# Fitting a helical minibinder to a DUF4926 domain

The site examined here, on a DUF4926 domain-containing protein from Desulfobacterales, poses a problem of mixed chemistry. Its strands and loops present aromatic and aliphatic side chains alongside carboxylates and exposed backbone. A binder must cover the nonpolar patches while compensating the polar groups for the water it displaces. All structures and binding effects described below are computed predictions, not measurements.

The target sequence is: MNIGDAVELVKDIPGKKLYSGMQGTIVDTHLGAYEIEFTNSDGETIDFLSLTPDNFIVTWTIENNNFVPAADQAIELIKRLPTQLTQQVLDFIRFISIYRQKPTTRLFD

The starting design, a 71-residue minibinder, is: VPPKRALTRQERASLEWFLFLEKRFEARRRRPGGFRSEESARRYAEVIEDFGRRLRAQFGDDFDPYLELLQ

Predicted complex (target, then binder):
Amino acid sequence: MNIGDAVELVKDIPGKKLYSGMQGTIVDTHLGAYEIEFTNSDGETIDFLSLTPDNFIVTWTIENNNFVPAADQAIELIKRLPTQLTQQVLDFIRFISIYRQKPTTRLFD
Amino acid sequence: VPPKRALTRQERASLEWFLFLEKRFEARRRRPGGFRSEESARRYAEVIEDFGRRLRAQFGDDFDPYLELLQ
């Protein structure tokens, strides 16, 4: 995690009016924490806050000049869910896997 | 400006992100207390400068990221 990386908040911070899903940028690093500039959909600054990595996921890296792969982002989001909700995610993934293997598609390859 | 080949999704995102970071740096530099320190500002600027060098290596020394995005 480096200065210039894009991040997404995964924990509500109501006292700062910051909520899960809000977009931010790492603008500084210090021991064990990262200063994040949160922006609205117009790219305007909402607030700055120093956060530990448990509070966000990385969505784009400056080092790789690329999106973080969707699978890797999904894994990080799942790790932050309450354990009772992870079963619902697993069921959804299994549903998608079954749907893509429709018998009609497989029959006429 | 002459047309260039179509940008990949990654290339378009790279140019958009570069322009965004420059805009945020300039806005923050103008704000009182916008950076924690001059060292913090320098580290951020160095990231942008390195990113720009990588994009120039990819698109040419005279590239304009705004014009590249108009394709």
């Amino acid at each position: 995690m480096n200065i210039g990386d894009a991040v997404e908040l995964v924990k509500d911070i109501p006292g700062k009016k910051l909520y899960s899903g809000m977009q931010g940028t790492i603008v500084d690093t210090h021991l064990g924490a990262y200063e994040i500039e949160f922006t609205n959909s117009d790219g305007e600054t909402i607030d700055f806050l120093s956060l530990t990595p448990d509070n966000f996921i990385v969505t784009w890296t400056i080092e790789n000049n690329n999106f973080v792969p969707a699978a890797d982002q999904a894994i990080e989001l799942i790790k932050r869910l309450p354990t009772q909700l992870t079963q619902q995610v697993l069921d959804f993934i299994r549903f998608i896997s079954i749907y893509r293997q429709k018998p009609t598609t497989r029959l006429f390859d | 400006v002459p047309p260039k080949r179509a940008l990949t999704r990654q290339e378009r995102a790279s140019l958009e992100w570069f322009l965004f970071l420059e805009k945020r740096f300039e806005a923050r530099r103008r704000r009182p207390g916008g950076f924690r320190s001059e060292e913090s500002a320098r580290r951020y600027a160095e990231v942008i400068e390195d990113f720009g060098r990588r994009l120039r290596a990819q698109f040419g020394d005279d590239f304009d990221p705004y014009l590249e995005l108009l394709q």

The binder meets the target through two helices and the loop between them. Each step applies one or more edits to the incumbent, the best design so far.

## The middle of the interface

Step 1 combines L21Y, R24A and V47A. In the starting design, L21 rests on target G4, and V47 lies against target I3 and I62. Binder R24 forms a salt bridge with target E37 and hydrogen bonds to T45 and the backbone of G43. The variant is a much poorer predicted binder and is discarded. It has no reliable modelled placement on the target. Crowding by tyrosine and loss of the arginine's polar contacts are both plausible causes, but the edits cannot be separated.

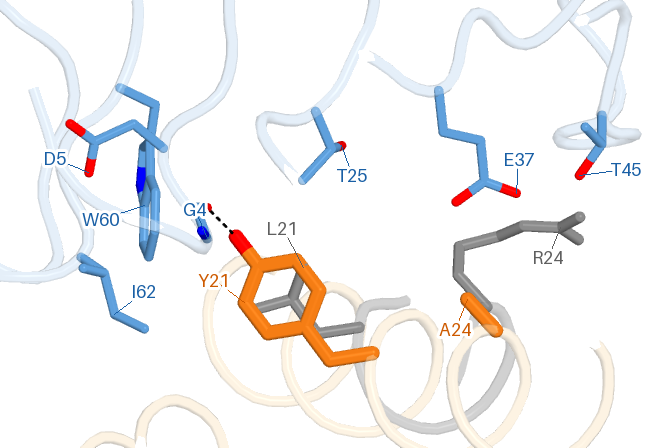
The L21Y and R24A edits near target G4, E37 and T45, with old side chains in gray, new ones in orange and target residues in blue. Only one of the repeated predictions is pictured each time, with dashes for its possible hydrogen bonds; the discussion ignores those that don't recur across predictions.

Step 2 tests F20Y, where the phenylalanine lies against target T39 and G43. The result is neither a better nor a poorer predicted binder, so F20 stays. The new hydroxyl hydrogen bonds to target T39, but may simply be exchanging a bond to water for one of similar value.

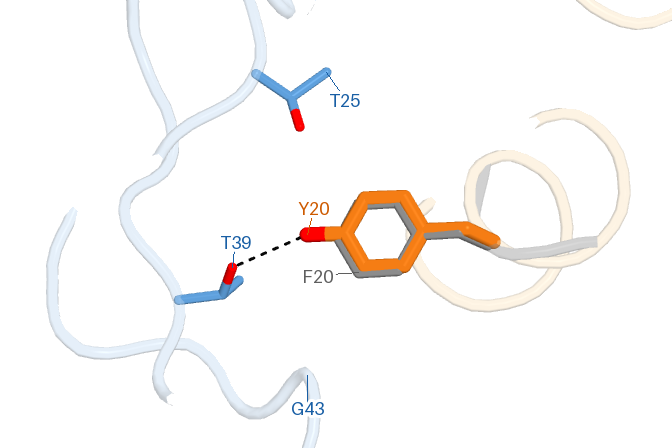
The F20Y edit with target T25, T39 and G43.

In step 3, W17D replaces a tryptophan that covers target A6, T25 and W60 and donates a hydrogen bond to the backbone of G4. This gives a far poorer predicted binder, with no dependable docked arrangement, and the edit is rejected. Aspartate is probably too short to cover this surface, and it cannot donate to a backbone carbonyl.

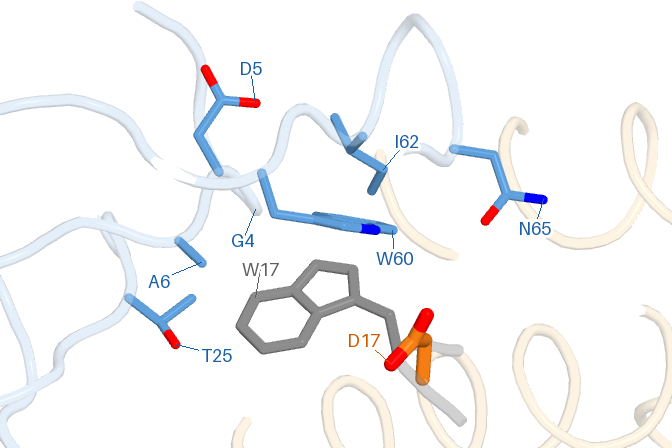
The W17D edit among target G4, D5, A6, T25 and W60.

## The flanks of the interface

Step 4 makes S14K, R36V and S40G together. Binder S14 touches target W60 and hydrogen bonds to N65. In the binder's loop, R36 pairs with target D28 and E35 and bonds to S50, while on helix 2, S40 bonds to target D28. The combination is a much poorer predicted binder and is dropped. Its position on the target is uncertain, and with both flanks altered, no single edit can be blamed.

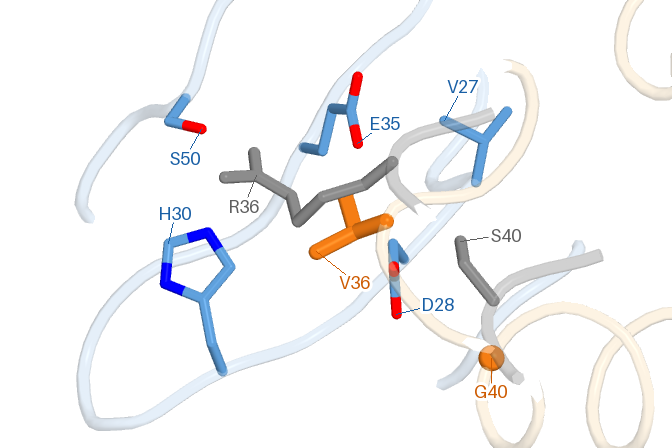
The R36V and S40G edits near target D28, H30, E35 and S50.

Step 5 introduces L21V, shortening the side chain that sits on target G4. A far poorer predicted binder results, and leucine is retained. Valine only grazes G4. Elsewhere, binder R43 gains hydrogen bonds to target T29, while R36 loses its salt bridge to target E35. Because glycine offers no side chain, the binder likely needs leucine's reach to close the gap. Valine is also less favorable in a helix.

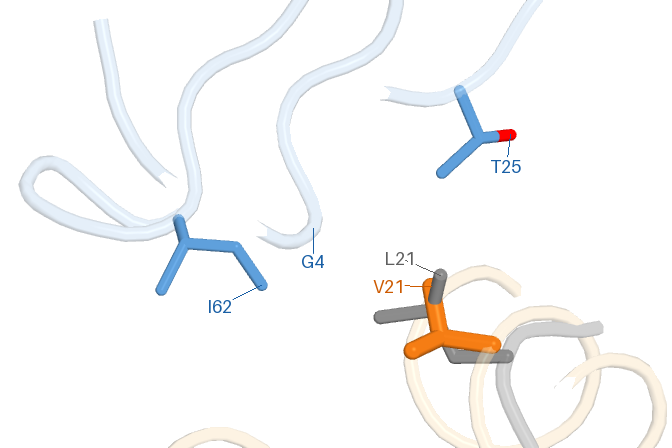
The L21V edit with target G4, T25 and I62.

Step 6 makes the single edit S14L, at the serine that contacts target W60 and N65. This variant is a much poorer predicted binder, and the incumbent stands. No convincing complex is modelled. Although leucine often pairs well with tryptophan, there may be no room for it here, which would also fit the result with lysine in step 4.

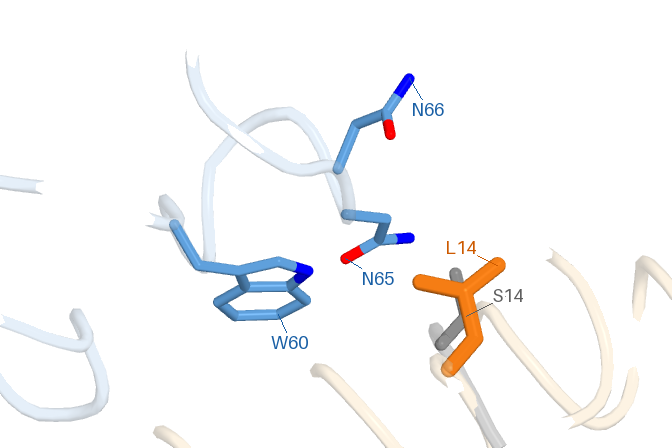
The S14L edit beside target W60, N65 and N66.

Step 7 brings together R9K, Q10I and R24Q. Binder R9 lies on target F67, Q10 touches target N66 and bonds to the backbone of N65, and R24 engages target E37, G43 and T45. The design is a far poorer predicted binder and is set aside. K9 scarcely reaches F67, and I10 keeps the N66 contact without the hydrogen bond. Q24 touches and hydrogen bonds to E37, but offers no charge pairing and loses G43 and T45. Binder W17 gains packing on target G4, while R36 loses its bridge to target E35. The combined loss of polar contacts may account for the decline.

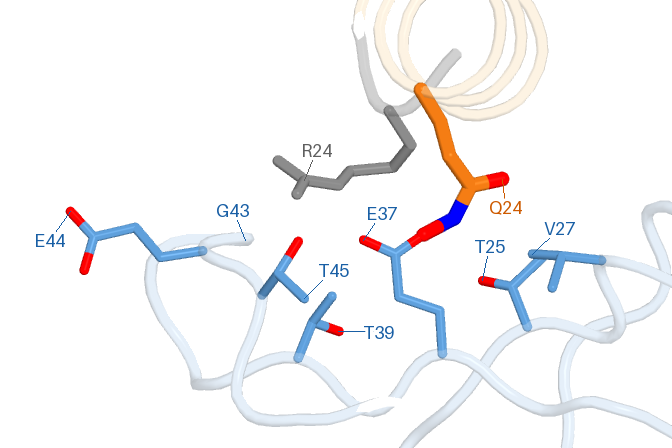
The R24Q edit near target E37, T39, G43 and T45.

With S14G, step 8 removes the side chain that touches target W60 and bonds to N65. The variant is a better predicted binder and becomes the incumbent. Glycine makes little contact with either residue. Binder F51 now packs against target W60, while A13 loses contact with W60 and V47 with target I62. Together with the leucine result, this suggests that space matters more at position 14 than a hydrogen bond does. Removing the side chain may let the helices settle differently around W60, outweighing glycine's usual cost in a helix.

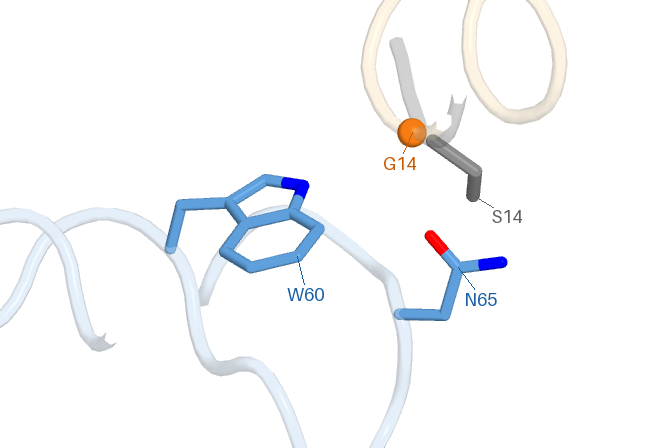
The S14G edit beside target W60 and N65.

## Polar contacts along helix 1

Step 9 applies R24L, Y44E and Q58T to the incumbent carrying G14. Here R24 lies against target E37, pairs with its charge and bonds to T45. Binder Y44 covers target I3 and V27, and Q58 brushes target N65. The outcome is a much poorer predicted binder without a trustworthy placement, and none of the edits is kept. Putting leucine by a carboxylate and glutamate by a nonpolar patch probably mismatches both sites, though neither effect is isolated.

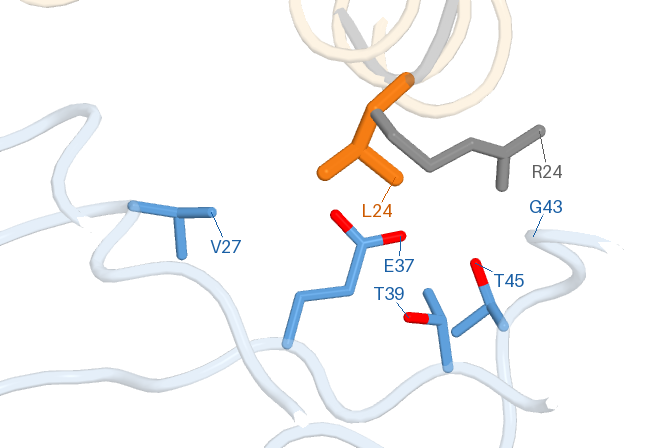
The R24L edit near target E37, G43 and T45, with the variant superimposed on the incumbent's pose.

Step 10 tries Q10R, where glutamine touches target N66 and bonds to the backbone of N65. As a predicted binder the variant is on a par with the incumbent, which keeps Q10. Arginine preserves these contacts and adds a hydrogen bond to the backbone of target N64. At this edge of the site, competition from water may leave the extra bond with little value.

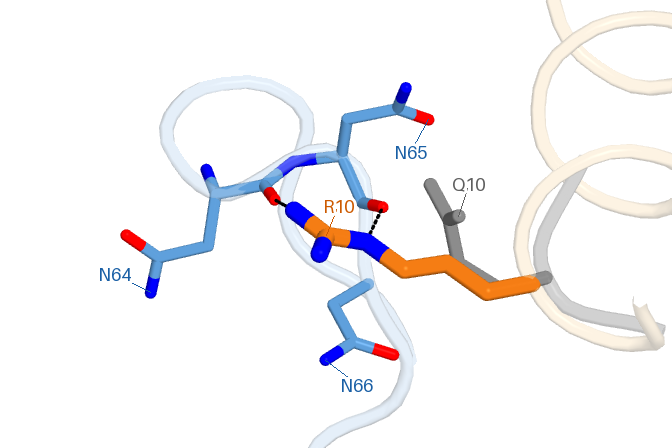
The Q10R edit with target N64, N65 and N66.

Step 11 makes W17R, replacing the ring that lies across target A6, T25 and W60 and bonds to the backbone of G4. This is a better predicted binder, and R17 joins G14 in the incumbent. Arginine retains the packing and the G4 bond, and adds hydrogen bonds to target T25 and the backbone of D5. Its long stem appears to supply the cover that aspartate could not, while its guanidinium group satisfies oxygens beyond tryptophan's reach.

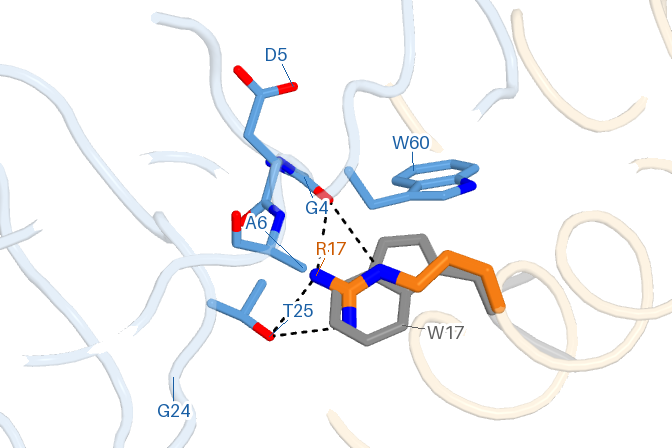
The W17R edit among target G4, D5, A6, T25 and W60.

## Around the target's acidic patch

In step 12, R43K alters a helix 2 residue that forms a salt bridge with target D28. The variant is an equally good predicted binder, or nearly so, and is not adopted. Lysine keeps the bridge and also touches target I3, while binder R36 loses a hydrogen bond to target H30. Either positive side chain seems able to serve here.

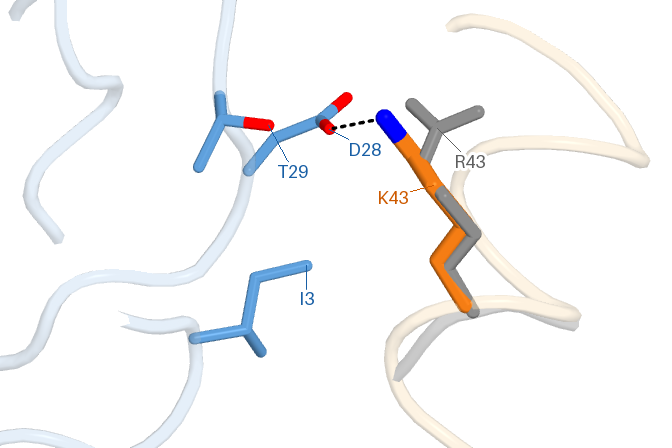
The R43K edit with target I3, D28 and T29.

Step 13 reverses a charge with R36E. In the incumbent, this loop arginine bonds to target H30 instead of holding its original salt bridges. The edit yields a comparable predicted binder, and R36 remains. Glutamate sits near the like charge of target D28 with no evident penalty, perhaps because the loop is mobile and well hydrated.

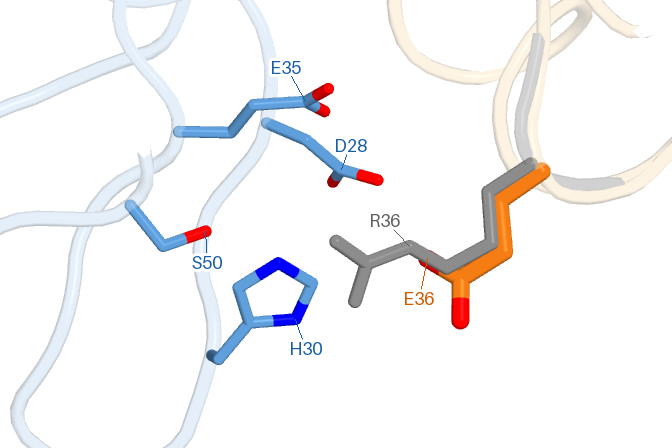
The R36E edit near target D28, H30, E35 and S50.

Step 14 combines R17E, R28Y and S40L. Binder R17 bonds to target G4, D5 and T25 and covers A6, T25 and W60. Binder R28 pairs with target E35 and touches F48, and S40 bonds to target D28. The result is a far poorer predicted binder and is rejected. E17 keeps only the W60 contact. Y28 lies on target V27 and F48 and bonds to E35, while L40 meets D28 without a hydrogen bond. Binder R24 also loses its bond to the backbone of target G43. The acid at position 17 is a likely contributor, given step 3, but the other edits may share the cost.

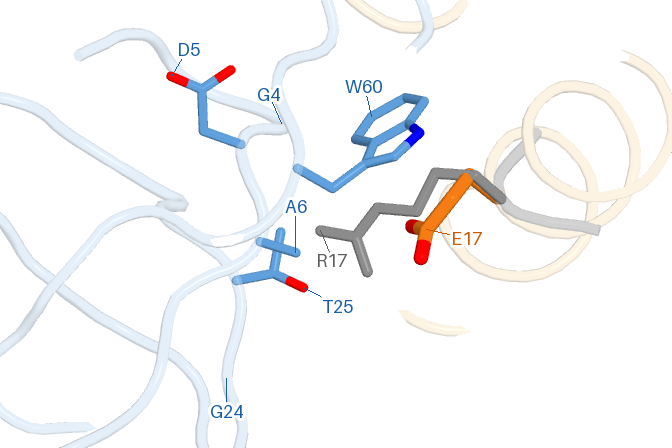
The R17E edit among target G4, D5, A6, T25 and W60.

Step 15 tests R36K, again at the arginine bonded to target H30. It leaves the design an essentially unchanged predicted binder, so the incumbent is kept. Lysine makes only glancing contact with target H30 and E35. With both charges tolerated, position 36 seems to contribute little in this incumbent.

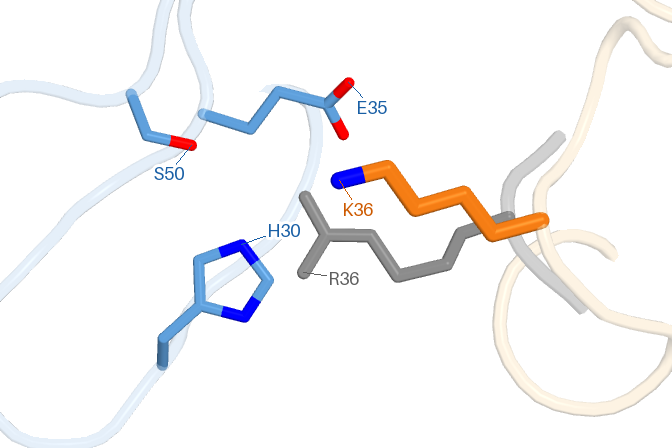
The R36K edit with target H30, E35 and S50.

Step 16 introduces R28N, V47A and R54N. Binder R28 pairs with target E35 and touches F48, V47 rests on target I3, and R54 bonds to the backbone of target I62 and E63. The variant is a better predicted binder, and all three edits are carried forward. N28 keeps the F48 contact and hydrogen bonds to target E37. A47 still touches I3, whereas N54 has no persistent partner. Binder R36 now lies against target E35 and forms a salt bridge with it, and R24 loses its packing on target E37 but keeps the charge pair. The polar contacts may be better distributed, although no edit can be credited alone. V47A also appeared in step 1, so it is evidently not harmful in every setting.

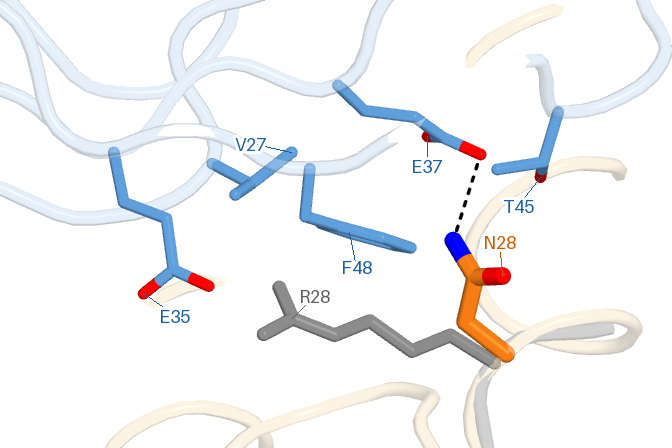
The R28N edit near target E35, E37 and F48.

## The interface as a whole

The best design carries S14G, W17R, R28N, V47A and R54N. It is a far better predicted binder than the starting design, and its interface is modelled with confidence.

Its sequence is: VPPKRALTRQERAGLERFLFLEKRFEANRRRPGGFRSEESARRYAEAIEDFGRNLRAQFGDDFDPYLELLQ

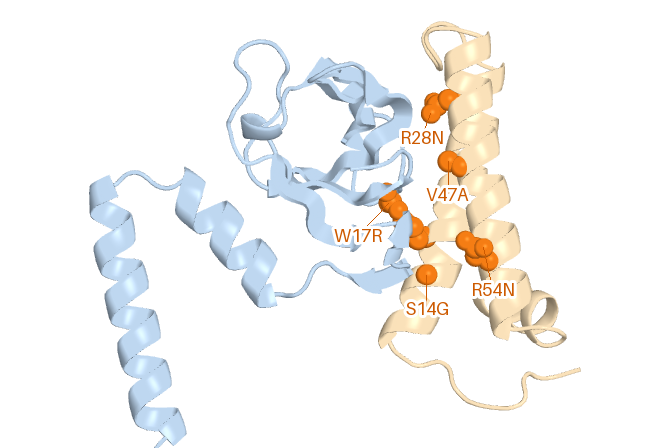
The whole final complex, with the target in pale blue, the binder in pale orange and side chains that differ from the start as orange spheres.

The predictions favor a long hydrogen-bond donor at binder position 17, ideally arginine, to cover target A6 and W60 while bonding to T25 and the backbone of G4 and D5. They favor glycine at 14, leaving room beside target W60, and the reach of leucine at 21, over target G4. Binder R24 is worth preserving opposite target E37, G43 and T45, although it was only ever replaced alongside other edits.

Around this core, the modelled interface uses Y44 and A47 to cover target I3, F51 against target W60 and I62, and R9 and A13 on target F67. Binder N28 bonds to target E37, while S40 and a positive residue at 43 meet target D28. Positions 10, 20 and 36 tolerate some substitutions, but extra hydrogen bonds at 10 and 20 bring no predicted gain. The changes that the predictions most clearly disfavor are bulk at 14, an acid at 17 and a shortened side chain at 21.